Student: Which surface of the target, a bacterial HxlR family transcriptional regulator, does this 84-residue minibinder cover?

Target: MRRTSFADWPCPVARTMDLLGDQWTMLVLRECFRGLTRFDEFAASLGIARTTLTERLDRLTGAGLLSRQRYQSRPPRYEYVLTESGRDFLPALAALMRWGEQWLMDGDPGTTVRHADCGRTAHGVVICSSCGEPLTNGTVRV

Starting binder: MTPAEREAEELTAFLKRIIAELDPLVGDGGPDNQGEDPELDRIYDAALVEAFRLRDATPANLEAVVADARAARDEIVRKLGVSQ

Computed backbone of the complex, before any changes:
Amino acid sequence: MRRTSFADWPCPVARTMDLLGDQWTMLVLRECFRGLTRFDEFAASLGIARTTLTERLDRLTGAGLLSRQRYQSRPPRYEYVLTESGRDFLPALAALMRWGEQWLMDGDPGTTVRHADCGRTAHGVVICSSCGEPLTNGTVRV
Amino acid sequence: MTPAEREAEELTAFLKRIIAELDPLVGDGGPDNQGEDPELDRIYDAALVEAFRLRDATPANLEAVVADARAARDEIVRKLGVSQ
Repeated sequence: MRRTSFADWPCPVARTMDLLGDQWTMLVLRECFRGLTRFDEFAASLGIARTTLTERLDRLTGAGLLSRQRYQSRPPRYEYVLTESGRDFLPALAALMRWGEQWLMDGDPGTTVRHADCGRTAHGVVICSSCGEPLTNGTVRV
Repeated sequence: MTPAEREAEELTAFLKRIIAELDPLVGDGGPDNQGEDPELDRIYDAALVEAFRLRDATPANLEAVVADARAARDEIVRKLGVSQ
């Protein structure tokens, strides 16, 4: 941890940053959503140092977003499988991806994902859970 | 489809085949599981890296990514004696 924990903050965003706010942890989750489950797959895909990857996977497992499961006994081999809470992060990641695509890529879409149901390129849209209208700066009061 | 895009598809198929063939023979790269043959581990890791680079390639870098993957394919063919 780069600083004092946010565990006592009343802000859900601050607590999320306490868990995911480093350079790598959210990218590991992104690879999980792309279907990767094995240590060597994460290391190859991200170019992350193995000691750093170990720490990040331990953090995600310890927080309950991943479950480390043995899928072979001899030799023992492990997968990191998204839990319910881990899978529930996908919409938040899709919103981050949409924002990054719009403001940080200079018109280059970069990597994209497809929606399985409609087959088109997917973009995250945030809506009000009560009425279904988009959440935009002018429609949110704090 | 451009020649580079066609070659990228062919290289991806080759690398995925190698990954599948070596998978039962290598460790998972994690702290608790080392492979028994470090050379196979290195070949497996290299195949993974190049397959993911091809997956993430953009029009701007495609030719460079293809060149690197081709070099890796040639090295794998030489070391393992497999067909392309």

Tutor: It covers a helical patch including the target's Glu31, Arg34, Asp40 and Ala44, and reaches a strand carrying Arg77. All structures and binding outcomes here are computational predictions, not measurements.

Student: With the starting binder as the current lead, what does Y44D do?

Tutor: The model finds it about as likely to bind. Tyr44, in the binder's second helix, hydrogen-bonds to the target's Arg38. Aspartate loses that bond and puts negative charge near the target's Asp40, so the tyrosine seems dispensable here. The replacement is not kept.

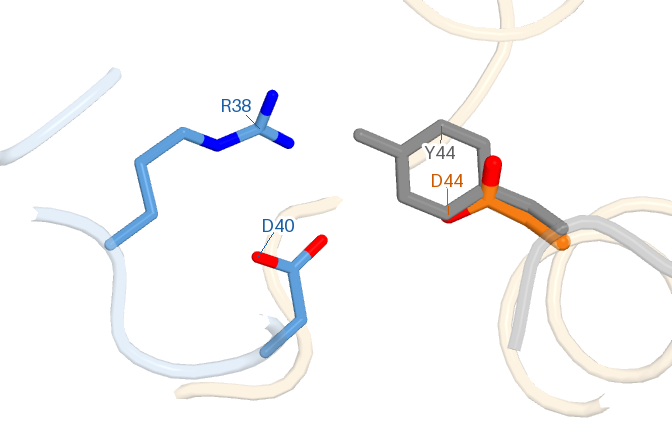
Y44D beside the target's Arg38 and Asp40, with the old side chain gray, the new one orange and target residues blue. Throughout, dashed lines are the polar contacts of just the one model drawn; some don't hold up in repeat predictions, and the text doesn't count them.

Student: What about P31V+L48S?

Tutor: That pair is predicted to destabilize the complex greatly. In the current lead, the loop residue Pro31 rests on the target's Phe39, and Leu48 on its Asp40 and Ala44. The variant has no reliable placement. Losing proline's rigidity or leucine's nonpolar bulk could be responsible.

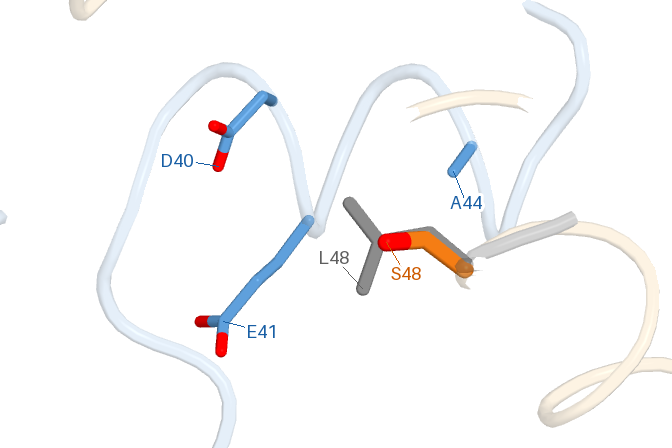
L48S overlaid on the earlier pose, near the target's Asp40, Glu41 and Ala44.

Student: And P24E+L25M+L48F+R55Q?

Tutor: It is far less likely to bind, by the model, and its position is uncertain. The binder's Pro24 and Leu25 only graze the target's Arg77, but Leu48 packs into the interface and Arg55 forms a salt bridge with the target's Glu31. Neutral glutamine cannot supply that charge, though the blame may lie with any of the four.

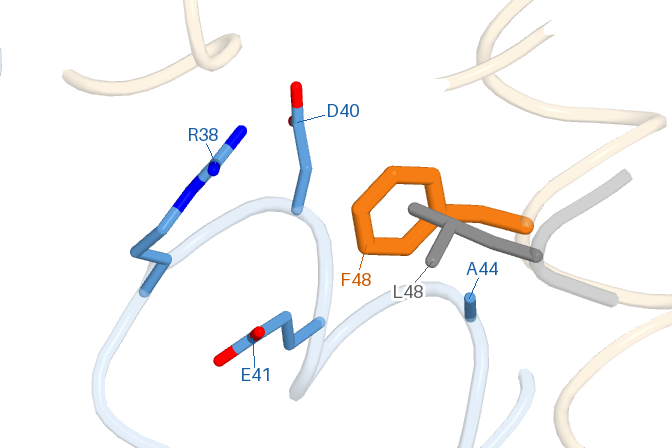
L48F among the target's Arg38, Asp40, Glu41 and Ala44.

Student: How does G29A+V49A+F52H+R55Y fare?

Tutor: A large destabilization is predicted, with no trustworthy pose. The binder's Gly29 hardly meets the target, whereas Val49 touches the target's Ala44, and Phe52 lies across its Leu36, Glu41, Ala44 and Ser45. Smaller or more polar side chains may weaken that packing, and the charge of the binder's Arg55 goes too.

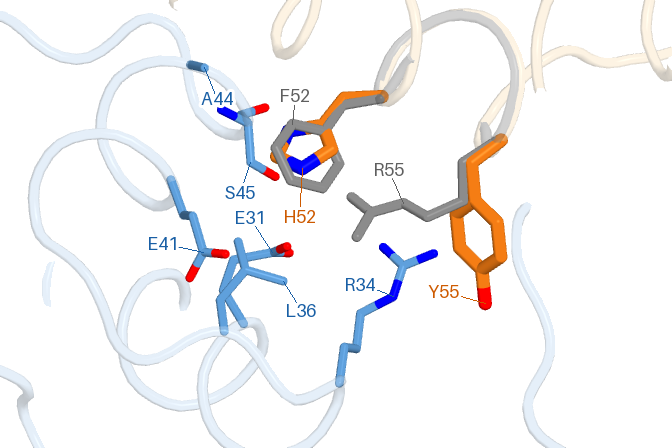
F52H and R55Y overlaid on the earlier pose, with the target's Glu31, Arg34, Leu36 and Ala44.

Student: What happens with D28E+D45N?

Tutor: Predicted stability stays about level, so the current lead stands. The binder's Asp28 has a backbone hydrogen bond with the target's Asp40, while glutamate instead leans on the target's Arg77 and Tyr78. Asparagine at binder position 45 gives up a salt bridge to the target's Arg50. Those polar contacts appear expendable, perhaps because water competes for them.

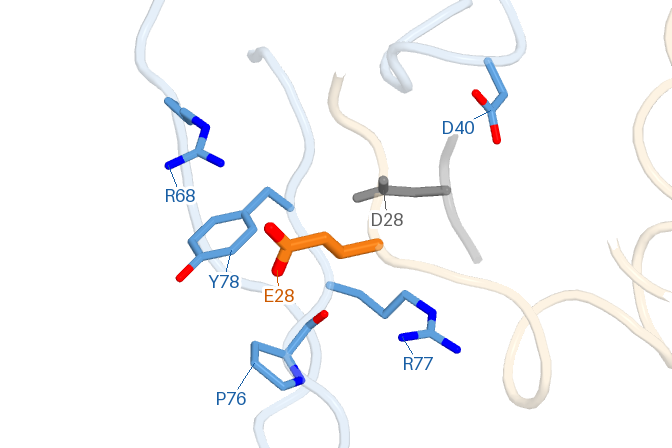
D28E with the target's Asp40, Arg77 and Tyr78.

Student: What does G29Y bring?

Tutor: By the model, it is no more or less likely to bind, and it is set aside. Tyrosine packs against the target's Arg77, but neighbors in the binder's loop lose contacts, including Asp32's salt bridge to the target's Arg68. Gain and loss may cancel.

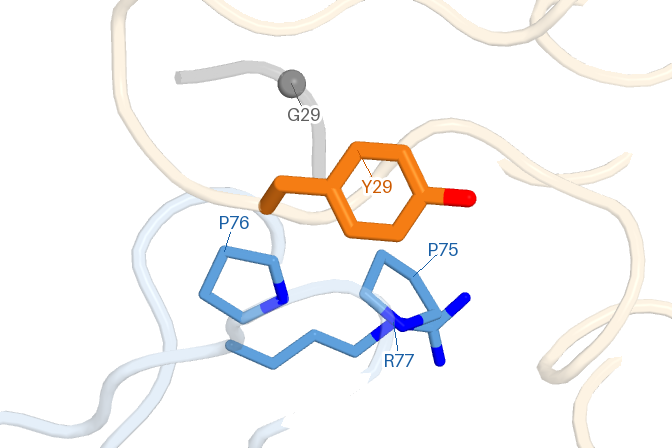
G29Y near the target's Pro75, Pro76 and Arg77, with the old binder overlaid on the new pose.

Student: And D23Y?

Tutor: This replacement is predicted to stabilize the complex, and it becomes the current lead. Asp23, in the binder's first helix, forms a salt bridge with the target's Arg38. Tyrosine instead packs against Arg38 and Arg77, hydrogen-bonds to the target's Tyr71, and keeps the backbone bond to Arg77. Arginine offers a flat face and a hydrocarbon stem as well as charge, which probably suits an aromatic ring.

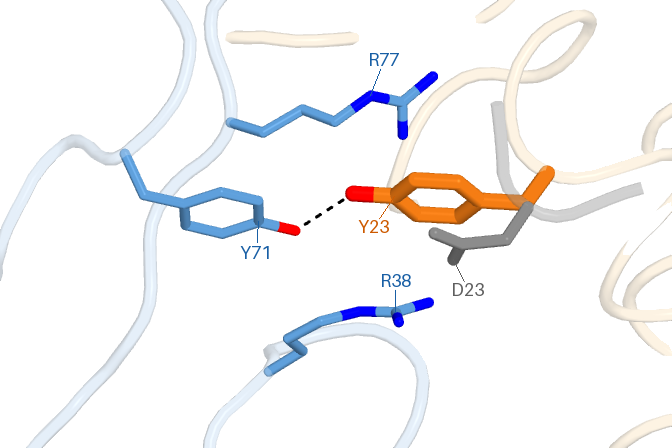
D23Y among the target's Arg38, Tyr71 and Arg77.

Student: What does F52Y do on that background?

Tutor: It leaves the modelled chance of binding essentially unchanged and is not adopted. Tyrosine covers the target's Leu36, Glu41, Ala44 and Ser45 just as phenylalanine does, and the added hydroxyl finds no evident partner.

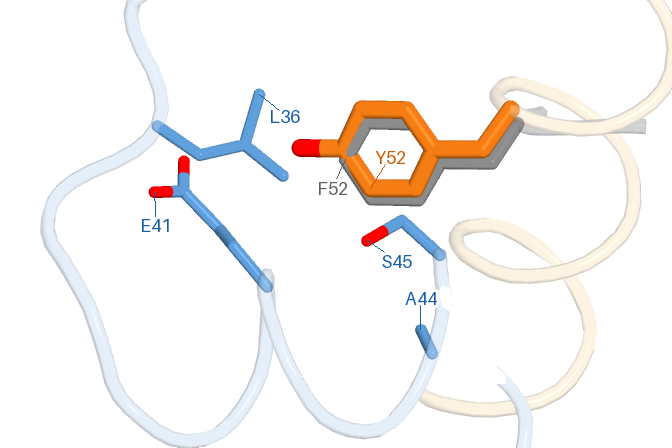
F52Y against the target's Leu36, Glu41, Ala44 and Ser45.

Student: How about D32N+L48R?

Tutor: Binding becomes much less likely, by the model, and no dependable pose emerges. The binder's Asp32 pairs with the target's Arg68, but that bridge disappears in earlier steps without a net cost. I therefore suspect L48R more: despite the target's acidic residues nearby, a long charged side chain may fit poorly where leucine packs.

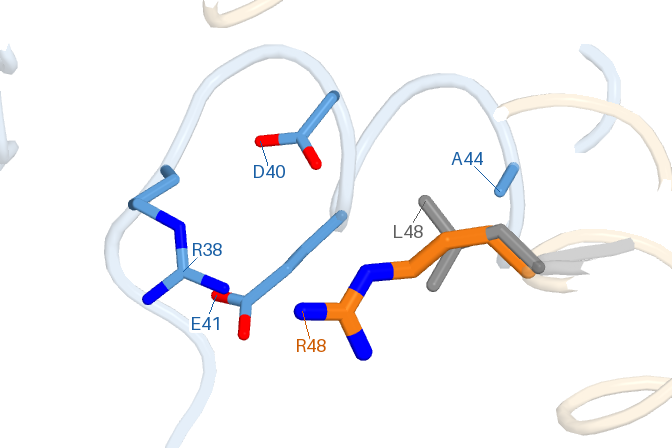
L48R near the target's Arg38, Asp40, Glu41 and Ala44.

Student: What comes of P31L+N33R?

Tutor: The complex is predicted to be strongly destabilized, with the binder's placement unresolved. In the current lead, Pro31 touches the target's Phe39, and Asn33 hydrogen-bonds to the backbone of its Pro76. Leucine might loosen the loop, or arginine might be repelled by this arginine-rich region.

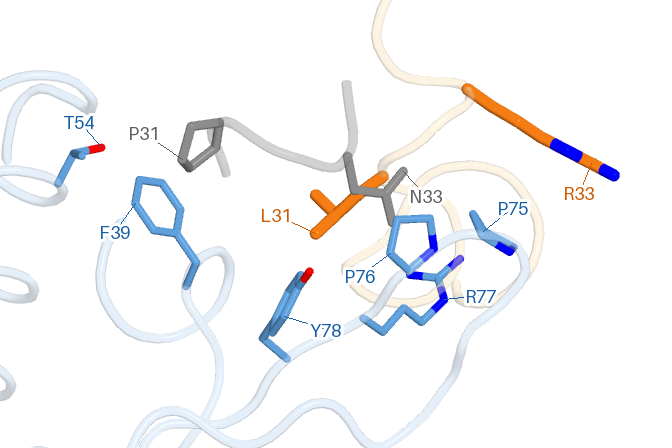
P31L and N33R overlaid on the earlier pose, near the target's Phe39, Pro76 and Arg77.

Student: And D28G+D45F?

Tutor: A large stabilization is predicted, and this becomes the current lead. The binder's Phe45 trades aspartate's salt bridge with the target's Arg50 for packing on its Asp40, Ala43 and Ala44. Gly28 loses the backbone bond to the target's Asp40 and only brushes it. Small alanines plausibly leave room for a ring, and removing two acids near Asp40 may ease repulsion. Neither replacement appears alone, so the credit belongs to the pair.

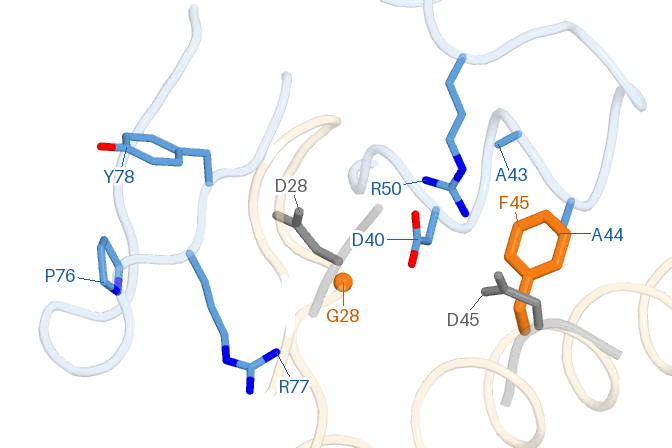
D28G and D45F with the target's Asp40, Ala43, Ala44 and Arg50.

Student: What is the result of V26A+G28Q+P31V+Y44W?

Tutor: It is much less likely to bind, by the model. On the binder, Ala26 keeps a backbone bond to the target's Arg77, Gln28 bonds to its Tyr71, and Trp44 packs on its Asp40. However, Val31 lacks proline's contact with the target's Phe39, and the binder's Tyr23 loses its packing on Tyr71 and backbone bond to Arg77. The new contacts apparently cannot offset those losses.

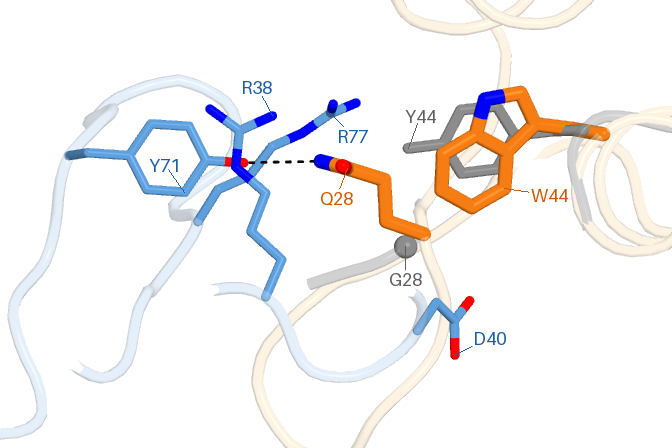
G28Q and Y44W near the target's Arg38, Asp40, Tyr71 and Arg77.

Student: What about F52Y now that the binder has Phe45?

Tutor: Predicted stability is much the same, so it is not kept. The ring touches the same target residues, while the binder's Thr58 gains packing on the target's Gly110 and Phe45 loses it on Asp40.

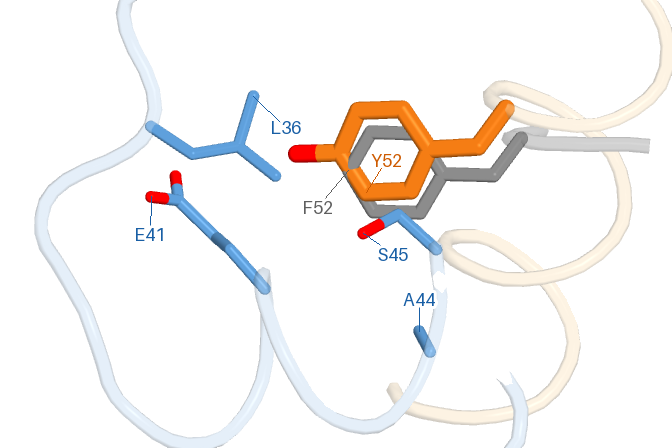
F52Y beside the target's Leu36, Glu41, Ala44 and Ser45.

Student: How does Y23W+N33D+L48V+R55L turn out?

Tutor: It is predicted to destabilize the complex severely, leaving no credible pose. Tryptophan lacks the hydroxyl that Tyr23 can offer the target's Tyr71, valine has less reach than Leu48, and leucine cannot pair with the target's Glu31. The binder's Asn33, which bonds to the target's Pro76, changes too, so the causes are inseparable.

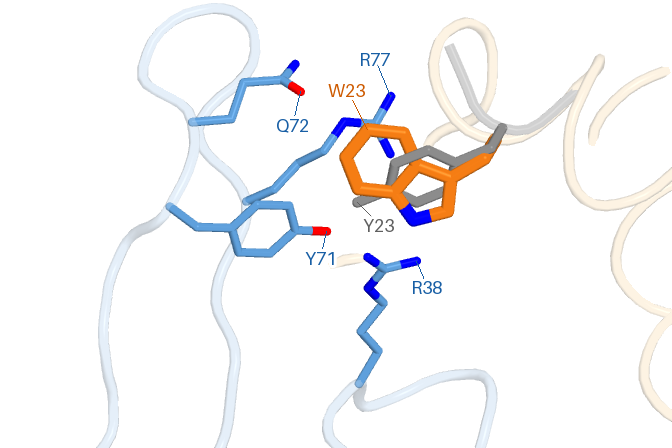
Y23W overlaid on the earlier pose, with the target's Arg38, Tyr71 and Arg77.

Student: And E50A?

Tutor: The model sees no real change in the likelihood of binding. Neither glutamate nor alanine at this position in the binder's second helix holds a lasting contact with the target, which fits that result. Glu50 stays.

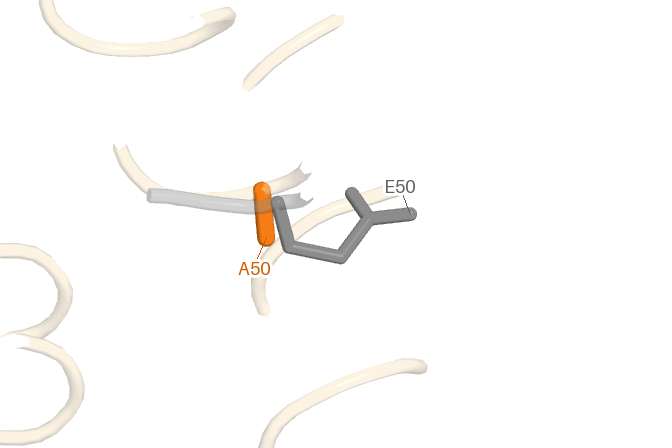
E50A, with no target residue close enough to draw.

Student: What does P24N do?

Tutor: It makes the design less likely to bind, by the model. The binder's Pro24 only grazes the target's Arg77, whereas Asn24 makes a backbone hydrogen bond to it. Elsewhere, hydrogen bonds appear and disappear, and the contacts do not clearly explain the decline. Proline may help shape the end of the first helix, and it stays.

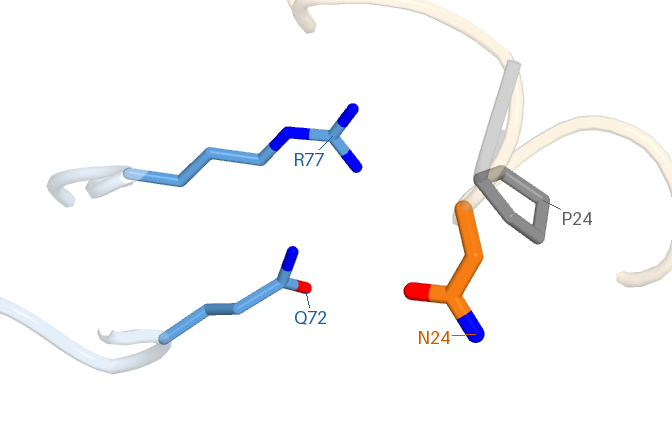
P24N next to the target's Gln72 and Arg77.

Student: What about Y23L+P31V+F45K+R55V?

Tutor: The prediction is a sharp loss of stability, with no convincing placement. The binder gives up the rings that meet the target's Arg38, Phe39 and Ala44, along with the charge that pairs with its Glu31. Any of these losses could matter.

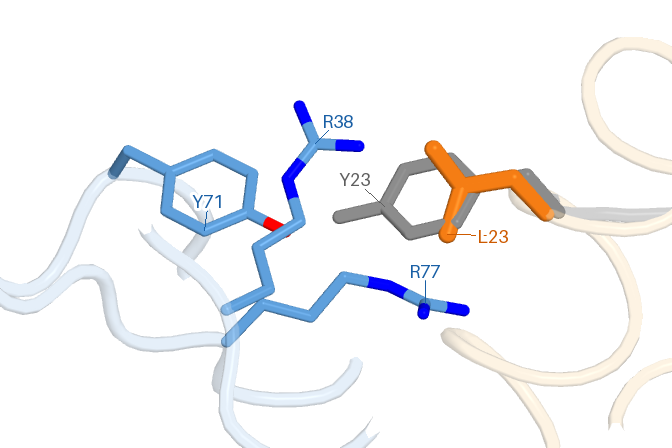
Y23L overlaid on the earlier pose, beside the target's Arg38, Tyr71 and Arg77.

Student: And V26T+E36P+L40I+F52Y?

Tutor: This set is more likely to bind, by the model, and becomes the current lead. The binder's Thr26 keeps valine's backbone bond to the target's Arg77 and adds another hydrogen bond to it. Binder positions 36 and 40 have no steady target contact before or after, and Tyr52 packs as phenylalanine does. Since F52Y alone changes little, threonine's hydroxyl is a plausible contributor, but Pro36 or Ile40 could help by shaping the binder.

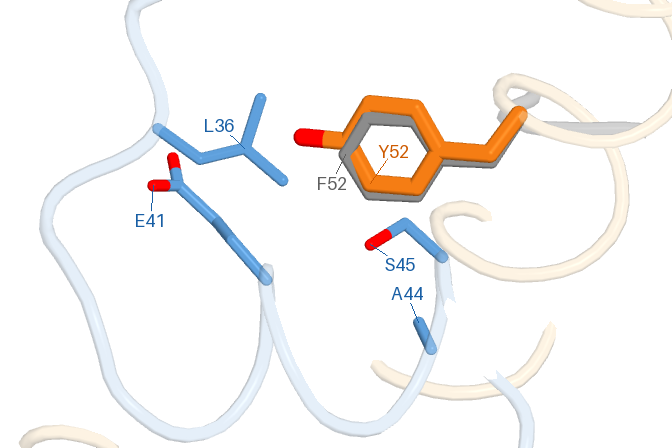
F52Y over the target's Leu36, Glu41, Ala44 and Ser45.

Student: How does G28F+Y52K fare?

Tutor: It is predicted to destabilize the complex heavily, and the pose becomes uncertain. The binder's Gly28 skims the target's Pro76 and Arg77, where phenylalanine may crowd the loop. Lysine could pair with the target's Glu41 in principle, but lacks the flat ring that covers Leu36 and Ala44. Either could explain the drop.

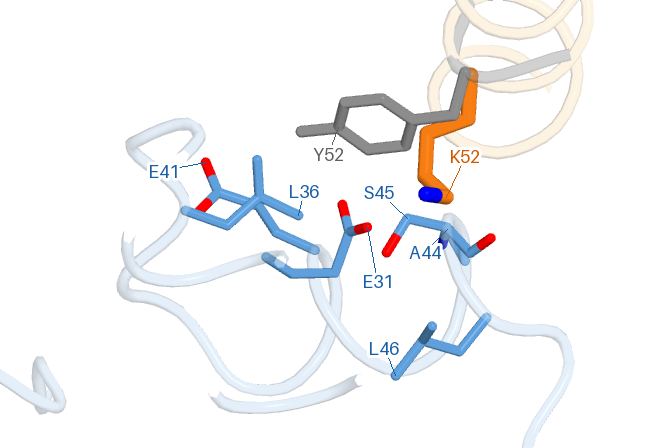
Y52K overlaid on the earlier pose, near the target's Leu36, Glu41, Ala44 and Ser45.

Student: Which design comes out best overall?

Tutor: The one carrying D23Y+V26T+D28G+E36P+L40I+D45F+F52Y. By the model, it is far more likely to bind than the start, and its interface is confidently predicted.

Final binder: MTPAEREAEELTAFLKRIIAELYPLTGGGGPDNQGPDPEIDRIYFAALVEAYRLRDATPANLEAVVADARAARDEIVRKLGVSQ

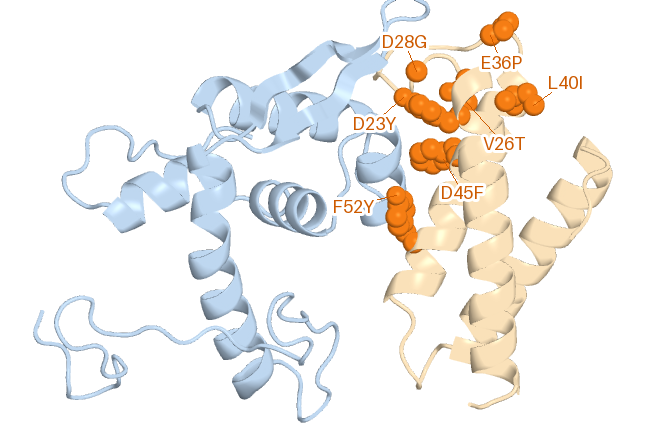
The final complex, with the target pale blue, the binder pale orange and side chains that differ from the start as orange spheres.

Student: So what does this target want from a binder?

Tutor: The predictions favor aromatic packing edged with polar contacts. Binder position 23 suits tyrosine, against the target's Arg38, Tyr71 and Arg77. Around the target's Ala44, they favor phenylalanine at binder position 45, together with glycine at 28, plus leucine at 48 and phenylalanine or tyrosine at 52. At the edges, the binder's Thr26 bonds to the target's Arg77, while Arg55 and Asp56 pair with its Glu31 and Arg34.

The predictions also favor keeping the binder's Pro24, Pro31, Leu48 and Arg55. Every variant replacing one of the last three fares far worse, though always alongside other replacements. Avoid putting charge in place of the side chains that pack around the target's Ala44, and avoid assuming that a salt bridge or an extra hydrogen bond must improve predicted binding.